The binder covers a mostly helical surface of the DnaA N-terminal domain-containing protein from bacteria, where exposed hydrophobic side chains lie among charged and polar ones. The binder is an 83-residue minibinder with four helices.

Target sequence: MSSESSKGNNPVLWEKLLNELEDKLQLGLLDRLRRVAAYHFEGDILILEPGTDQDREYFKGKAINQTLRLFAEKVAKVEKVRID

Starting binder: SDEELEEELIKFFKEDPEEYIDDVEDYIQSVQEKYGEKIKEKLRELIRRIKSIKTDDPREFYKRVQAIMKEFKEILEEEEEND

Every structure and binding effect described here comes from computation, and none has been measured. Each round edits the binder and compares the result with the best design so far.

## Round 1

Problem: What happens when p.Leu5Met and p.Glu8Leu in helix 1 are combined with p.Glu19Asp in helix 2 and p.Lys70Arg in helix 4?

Solution: The set is predicted to be strongly deleterious and is dropped. Originally, Leu5 rests against target Glu20, Leu70, Phe71 and Lys74, Glu8 against target Leu70, and Glu19 against target Ala63, while binder Lys70 grazes target Leu25. The variant has no reliable bound arrangement, so no single edit can be blamed.

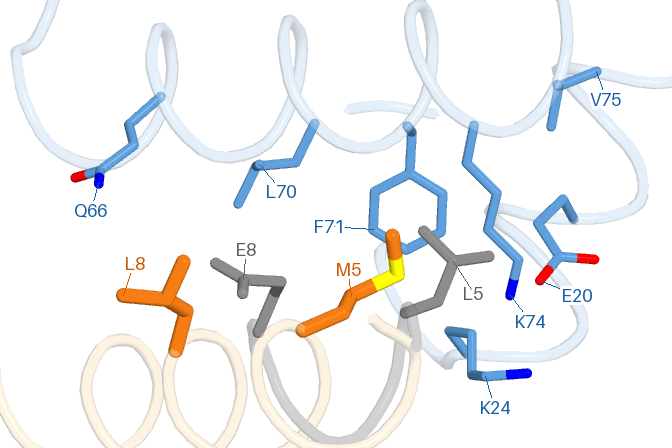
The edits p.Leu5Met and p.Glu8Leu near target Glu20, Leu70, Phe71 and Lys74, with old side chains gray, new ones orange and target residues blue. Dashes in these pictures mark polar contacts in a single prediction; the text follows the consensus of the predictions, so the two can differ.

## Round 2

Problem: How do p.Glu8Val, p.Asp16Asn, p.Glu19Asp and p.Tyr62Ala fare together?

Solution: They are predicted to be strongly deleterious and are discarded, with no dependable complex emerging. Removing the charge of loop residue Asp16 rules out its salt bridge to target Lys62. Binder Tyr62 only brushes target Lys24. Both failed sets shorten Glu19, which makes that edit a suspect without isolating it.

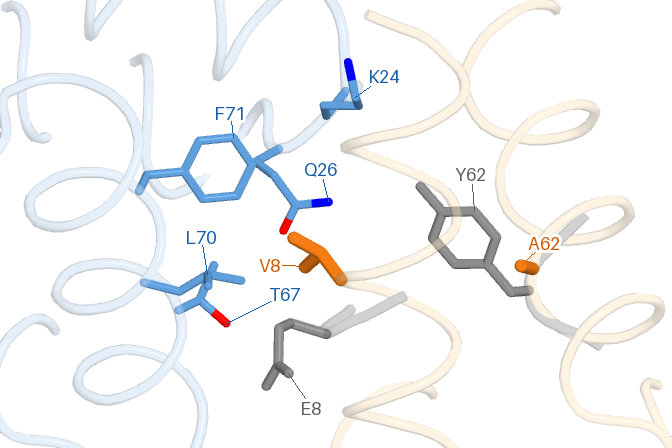
The edits p.Glu8Val and p.Tyr62Ala, laid onto the earlier complex, with target Lys24, Leu70 and Phe71.

## Round 3

Problem: What does p.Leu9Trp do in helix 1?

Solution: The prediction is deleterious, so leucine stays. Leu9 nestles against target Gln26, Leu70 and Phe71, whereas Trp9 hydrogen-bonds to the backbone of target Leu25. The binder shifts, and its Phe12 leaves target Gln66 and Leu70. The indole is probably too bulky for leucine's place, and new polar contacts do not appear to compensate.

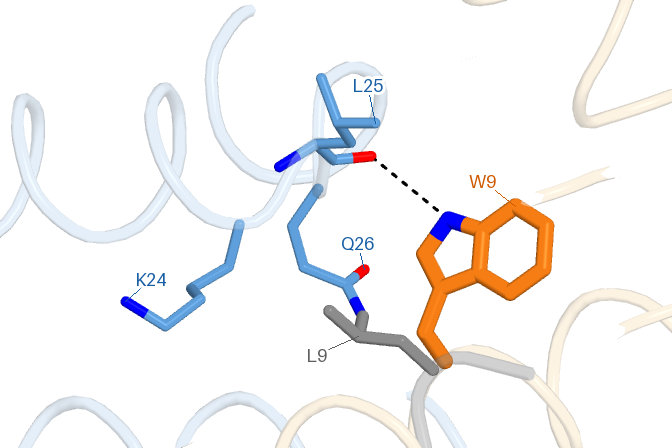
The edit p.Leu9Trp by target Lys24, Leu25 and Gln26, with the old binder laid onto the new complex.

## Round 4

Problem: What follows from p.Leu5Met with p.Tyr20Val and p.Asp22Asn in helix 2 and p.Glu45Lys in helix 3?

Solution: This combination is predicted to be strongly deleterious and is set aside. Of the four original residues, only Leu5 touches the target consistently, and the variant cannot be placed with confidence. The other edits might disturb the binder's fold, but the contacts cannot tell us.

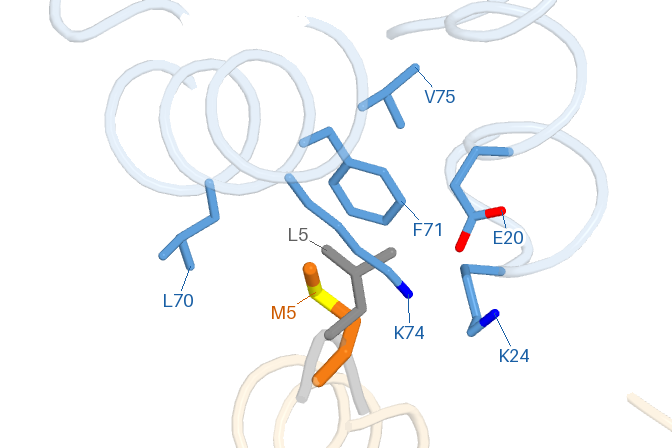
The edit p.Leu5Met among target Glu20, Leu70, Phe71 and Lys74.

## Round 5

Problem: Does p.Val31Ser in helix 2 matter?

Solution: It is predicted to be strongly deleterious, and valine is retained. Neither side chain makes a lasting target contact, though binder Asp23 loses its packing on target Ile64. That hardly explains so large an effect. Perhaps valine holds the binder's helices together in a way that small, polar serine cannot.

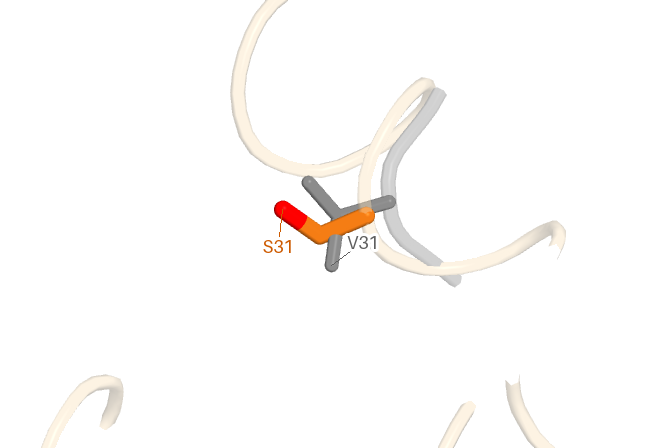
The edit p.Val31Ser, with the old binder laid onto the new complex and no target residue near enough to draw.

## Round 6

Problem: What is the effect of p.Phe12His in helix 1?

Solution: A strongly deleterious effect is predicted, so the edit is rejected. Phe12 lies against target Gln66 and Leu70, but His12 meets target Ile64 instead. The binder moves, and its Asp2 trades a salt bridge with target Lys24 for one with target Lys74. The more polar ring seems a poor match for the patch that phenylalanine covers.

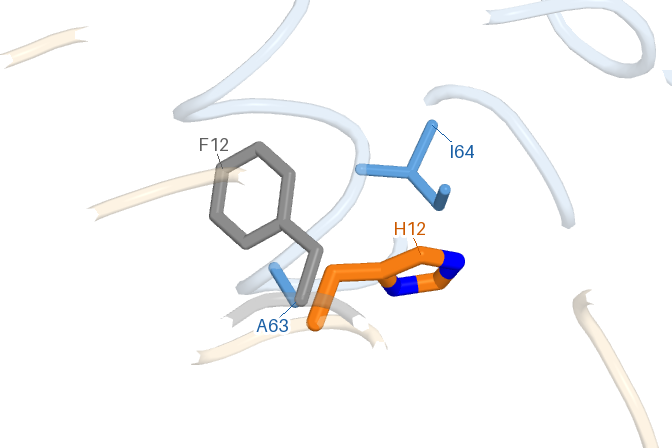
The edit p.Phe12His by target Ala63 and Ile64, with the old binder laid onto the new complex.

## Round 7

Problem: How does p.Leu5Met perform alone?

Solution: It is predicted to be beneficial and enters the best design so far. Met5 keeps leucine's contacts with target Glu20, Phe71 and Lys74 but not Leu70, and binder Tyr27 loses a hydrogen bond to target Asp31. These losses do not explain the gain, though a flexible, unbranched side chain may fit more comfortably. The failures in rounds 1 and 4 therefore probably involve the accompanying edits.

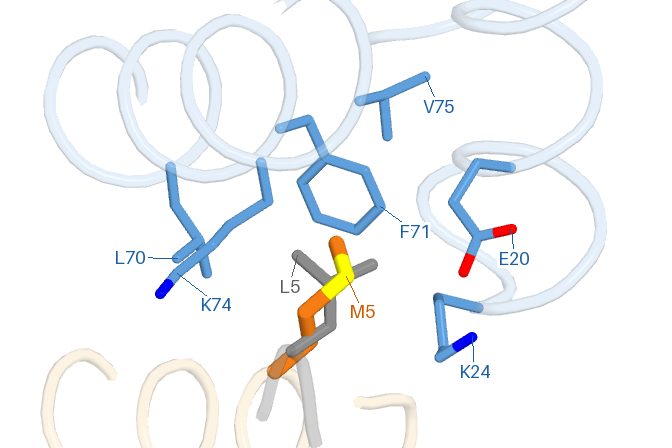
The edit p.Leu5Met with target Glu20, Leu70, Phe71 and Lys74.

## Round 8

Problem: What comes of reversing a charge in helix 1 with p.Glu8Lys?

Solution: The edit is predicted to be neutral and is not kept. Both side chains lean on target Leu70, presumably through their methylene groups, so the sign of the charge seems unimportant. Binder Met5 gains target Lys24 and Leu70, while binder Met69 loses target Leu25.

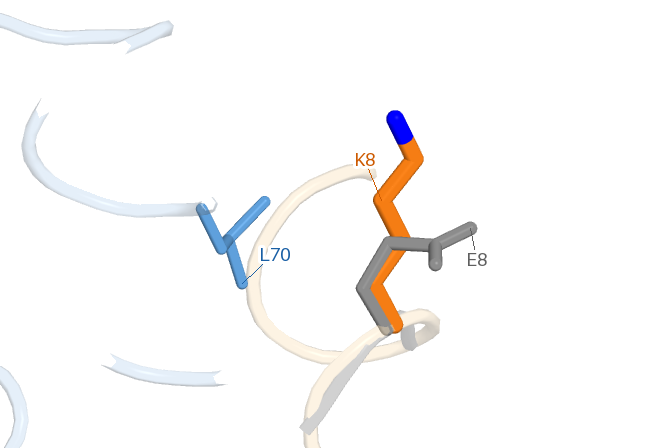
The edit p.Glu8Lys beside target Leu70.

## Round 9

Problem: What results from p.Met5Glu, p.Leu9Met, p.Asp23Asn and p.Met69Gly?

Solution: The four are predicted to be strongly deleterious and are abandoned. No trustworthy complex is obtained, and several causes are plausible. Glu5 puts a negative charge where methionine meets target Phe71 and Glu20. Glycine removes the helix 4 side chain that covers target Leu25 and Leu27. Leu9's packing and Asp23's hydrogen bond to target Tyr58 may also suffer.

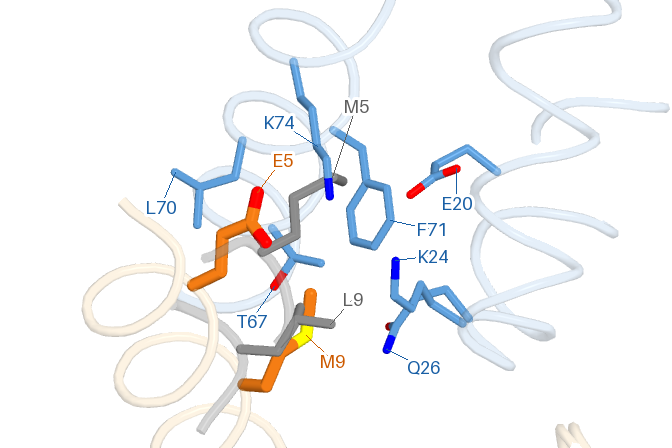
The edits p.Met5Glu and p.Leu9Met near target Glu20, Leu70 and Phe71.

## Round 10

Problem: How does helix 4 respond to p.Lys70Pro?

Solution: Proline is predicted to be strongly deleterious, so lysine remains. Binder Lys70 has only a glancing contact with target Leu25, yet the variant finds no convincing placement. Proline lacks the backbone NH needed for helical hydrogen bonding and probably distorts helix 4.

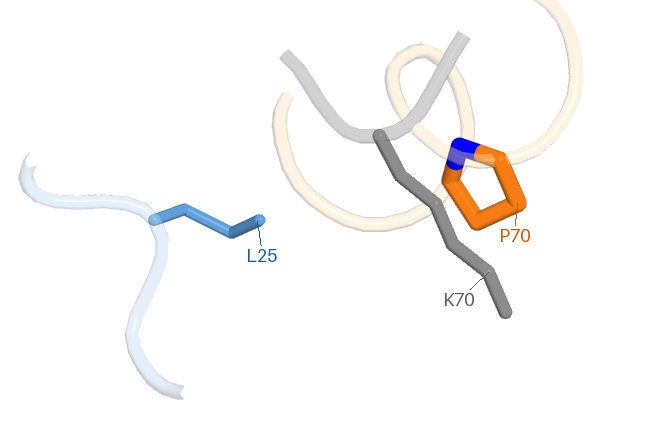
The edit p.Lys70Pro near target Leu25.

## Round 11

Problem: What do p.Asp2Gln, p.Leu9Asn, p.Phe12Asn and p.Glu15Asn, all in helix 1, do together?

Solution: Their predicted effect is deleterious, and none is kept. The binder repositions, with Asn9 hydrogen-bonding to target Gln26 and the Lys24 backbone, and Asn12 to target Thr67. Both positions give up packing on target Leu70. Gln2 lacks Asp2's salt bridge to target Lys24, and Asn15 lacks Glu15's hydrogen bond to target Gln66. The new bonds apparently cannot offset these combined losses.

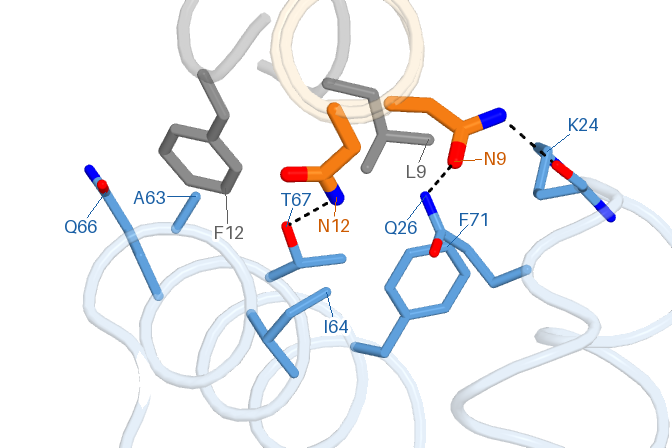
The edits p.Leu9Asn and p.Phe12Asn with target Lys24, Gln26 and Thr67.

## Round 12

Problem: Where does the combination of p.Asp2Thr, p.Glu8Lys, p.Leu9Ile and p.Phe12Trp lead?

Solution: It is predicted to be strongly deleterious and goes no further. No credible bound structure results. Since Lys8 is neutral alone, suspicion falls on the loss of Asp2's salt bridge to target Lys24, or on branching at position 9 and bulk at position 12, both beside target Leu70.

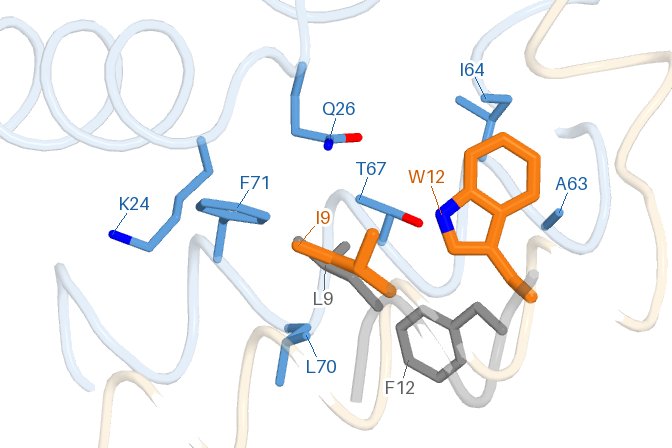
The edits p.Phe12Trp and p.Leu9Ile near target Thr67, Leu70 and Phe71.

## Round 13

Problem: What does p.Asp23Met change in helix 2?

Solution: The edit is predicted to be deleterious, and aspartate stays. Asp23 hydrogen-bonds to target Tyr58 and sits against that residue and Ile64. Met23 touches target Ala63 and Ile64 but loses Tyr58, suggesting that this spot prefers a good hydrogen-bond acceptor to added hydrophobicity.

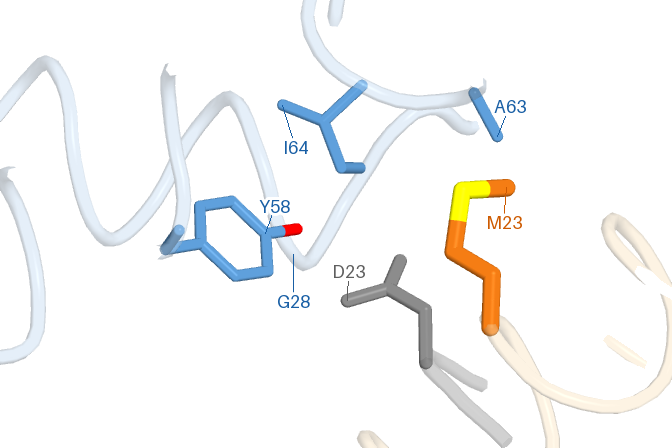
The edit p.Asp23Met with target Tyr58, Ala63 and Ile64.

## Round 14

Problem: How does p.Phe12Ile fare in helix 1?

Solution: Isoleucine is predicted to be beneficial and is carried forward. It preserves phenylalanine's contacts with target Gln66, Thr67 and Leu70 and adds Ala63, while binder Met5 regains target Leu70. Unlike histidine, it is entirely nonpolar, and its compact shape may let helix 1 settle more snugly.

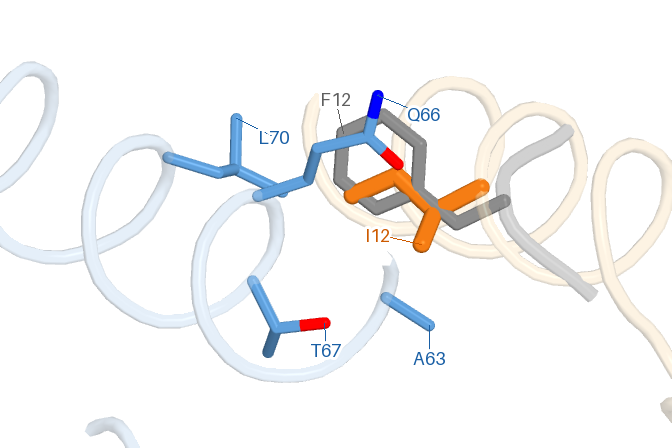
The edit p.Phe12Ile against target Ala63, Gln66, Thr67 and Leu70.

## Round 15

Problem: What does p.Asp16Asn do on its own, in the loop after helix 1?

Solution: The prediction is neutral, leaving the best design so far unchanged. By now Asp16 has no persistent target contact, so there is no stable salt bridge to lose. Asn16 reaches target Lys62 and Ala63, but binder Ile12 lets go of target Thr67, and these changes may cancel.

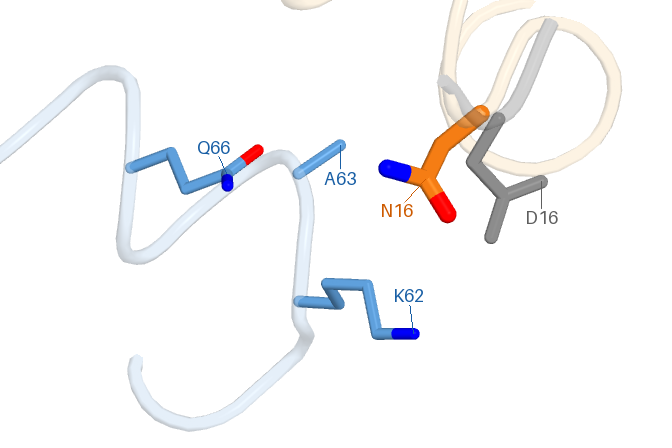
The edit p.Asp16Asn near target Lys62, Ala63 and Gln66.

## Round 16

Problem: What is the joint effect of p.Tyr27Phe in helix 2, p.Phe72Val in helix 4, and the loop edits p.Tyr35Ser and p.Asp83Gln?

Solution: Together they are predicted to be beneficial, and all are adopted. Binder Phe27 covers target Leu27, Gly28 and Asp31 just as tyrosine does. Val72 gives up phenylalanine's contact with target Leu27, and positions 35 and 83 remain without steady contacts. Binder Lys73 gains target Leu25 but loses its salt bridge to target Glu22, and binder Ile12 loses target Thr67 and Leu70. The contacts offer no clear explanation, and no single edit can be credited.

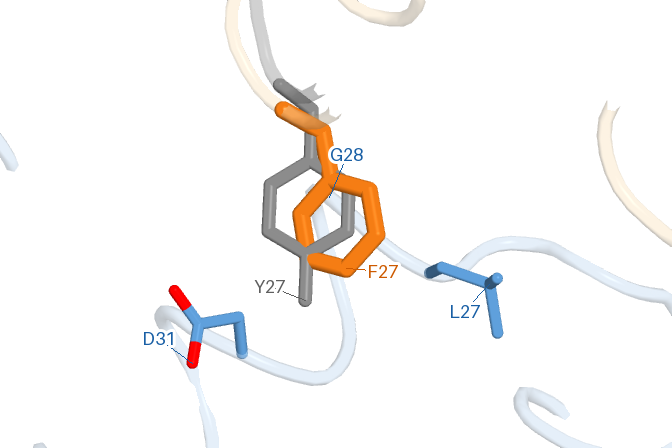
The edit p.Tyr27Phe with target Leu27, Gly28 and Asp31.

## What the predictions favor

The best design overall carries p.Leu5Met, p.Phe12Ile, p.Tyr27Phe, p.Tyr35Ser, p.Phe72Val and p.Asp83Gln. It is predicted to be far better than the start, with a confidently modelled interface.

Final binder: SDEEMEEELIKIFKEDPEEYIDDVEDFIQSVQEKSGEKIKEKLRELIRRIKSIKTDDPREFYKRVQAIMKEVKEILEEEEENQ

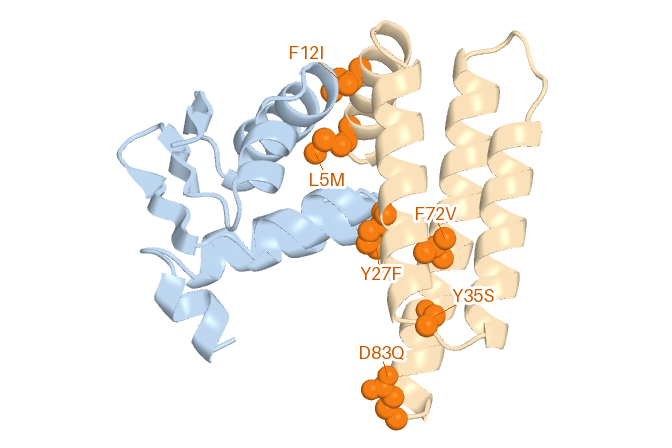
The whole final complex, with the target pale blue, the binder pale orange and side chains that differ from the start as orange spheres.

The predictions favor medium-sized hydrophobic side chains along binder helix 1: Met5 and Leu9 over target Leu70 and Phe71, and Ile12 by target Ala63 and Gln66. Binder Phe27 and Met69 cover target Leu27, and binder positions 8 and 16 tolerate the charge changes tried singly.

Among polar contacts, the predictions favor an acceptor such as binder Asp23 for target Tyr58. The best design also retains binder Glu19, hydrogen-bonded to the backbone of target Lys62 through Ile64, and salt bridges from binder Asp2 and Glu4 to target Lys24 and Lys74, although none of these three is tested alone.

In the binder, the predictions argue against tryptophan at position 9, histidine at 12, methionine at 23, and swapping helix 1's hydrophobic face for polar residues. They also disfavor serine at 31 and proline at 70, probably because the interface depends on well-formed helices behind it.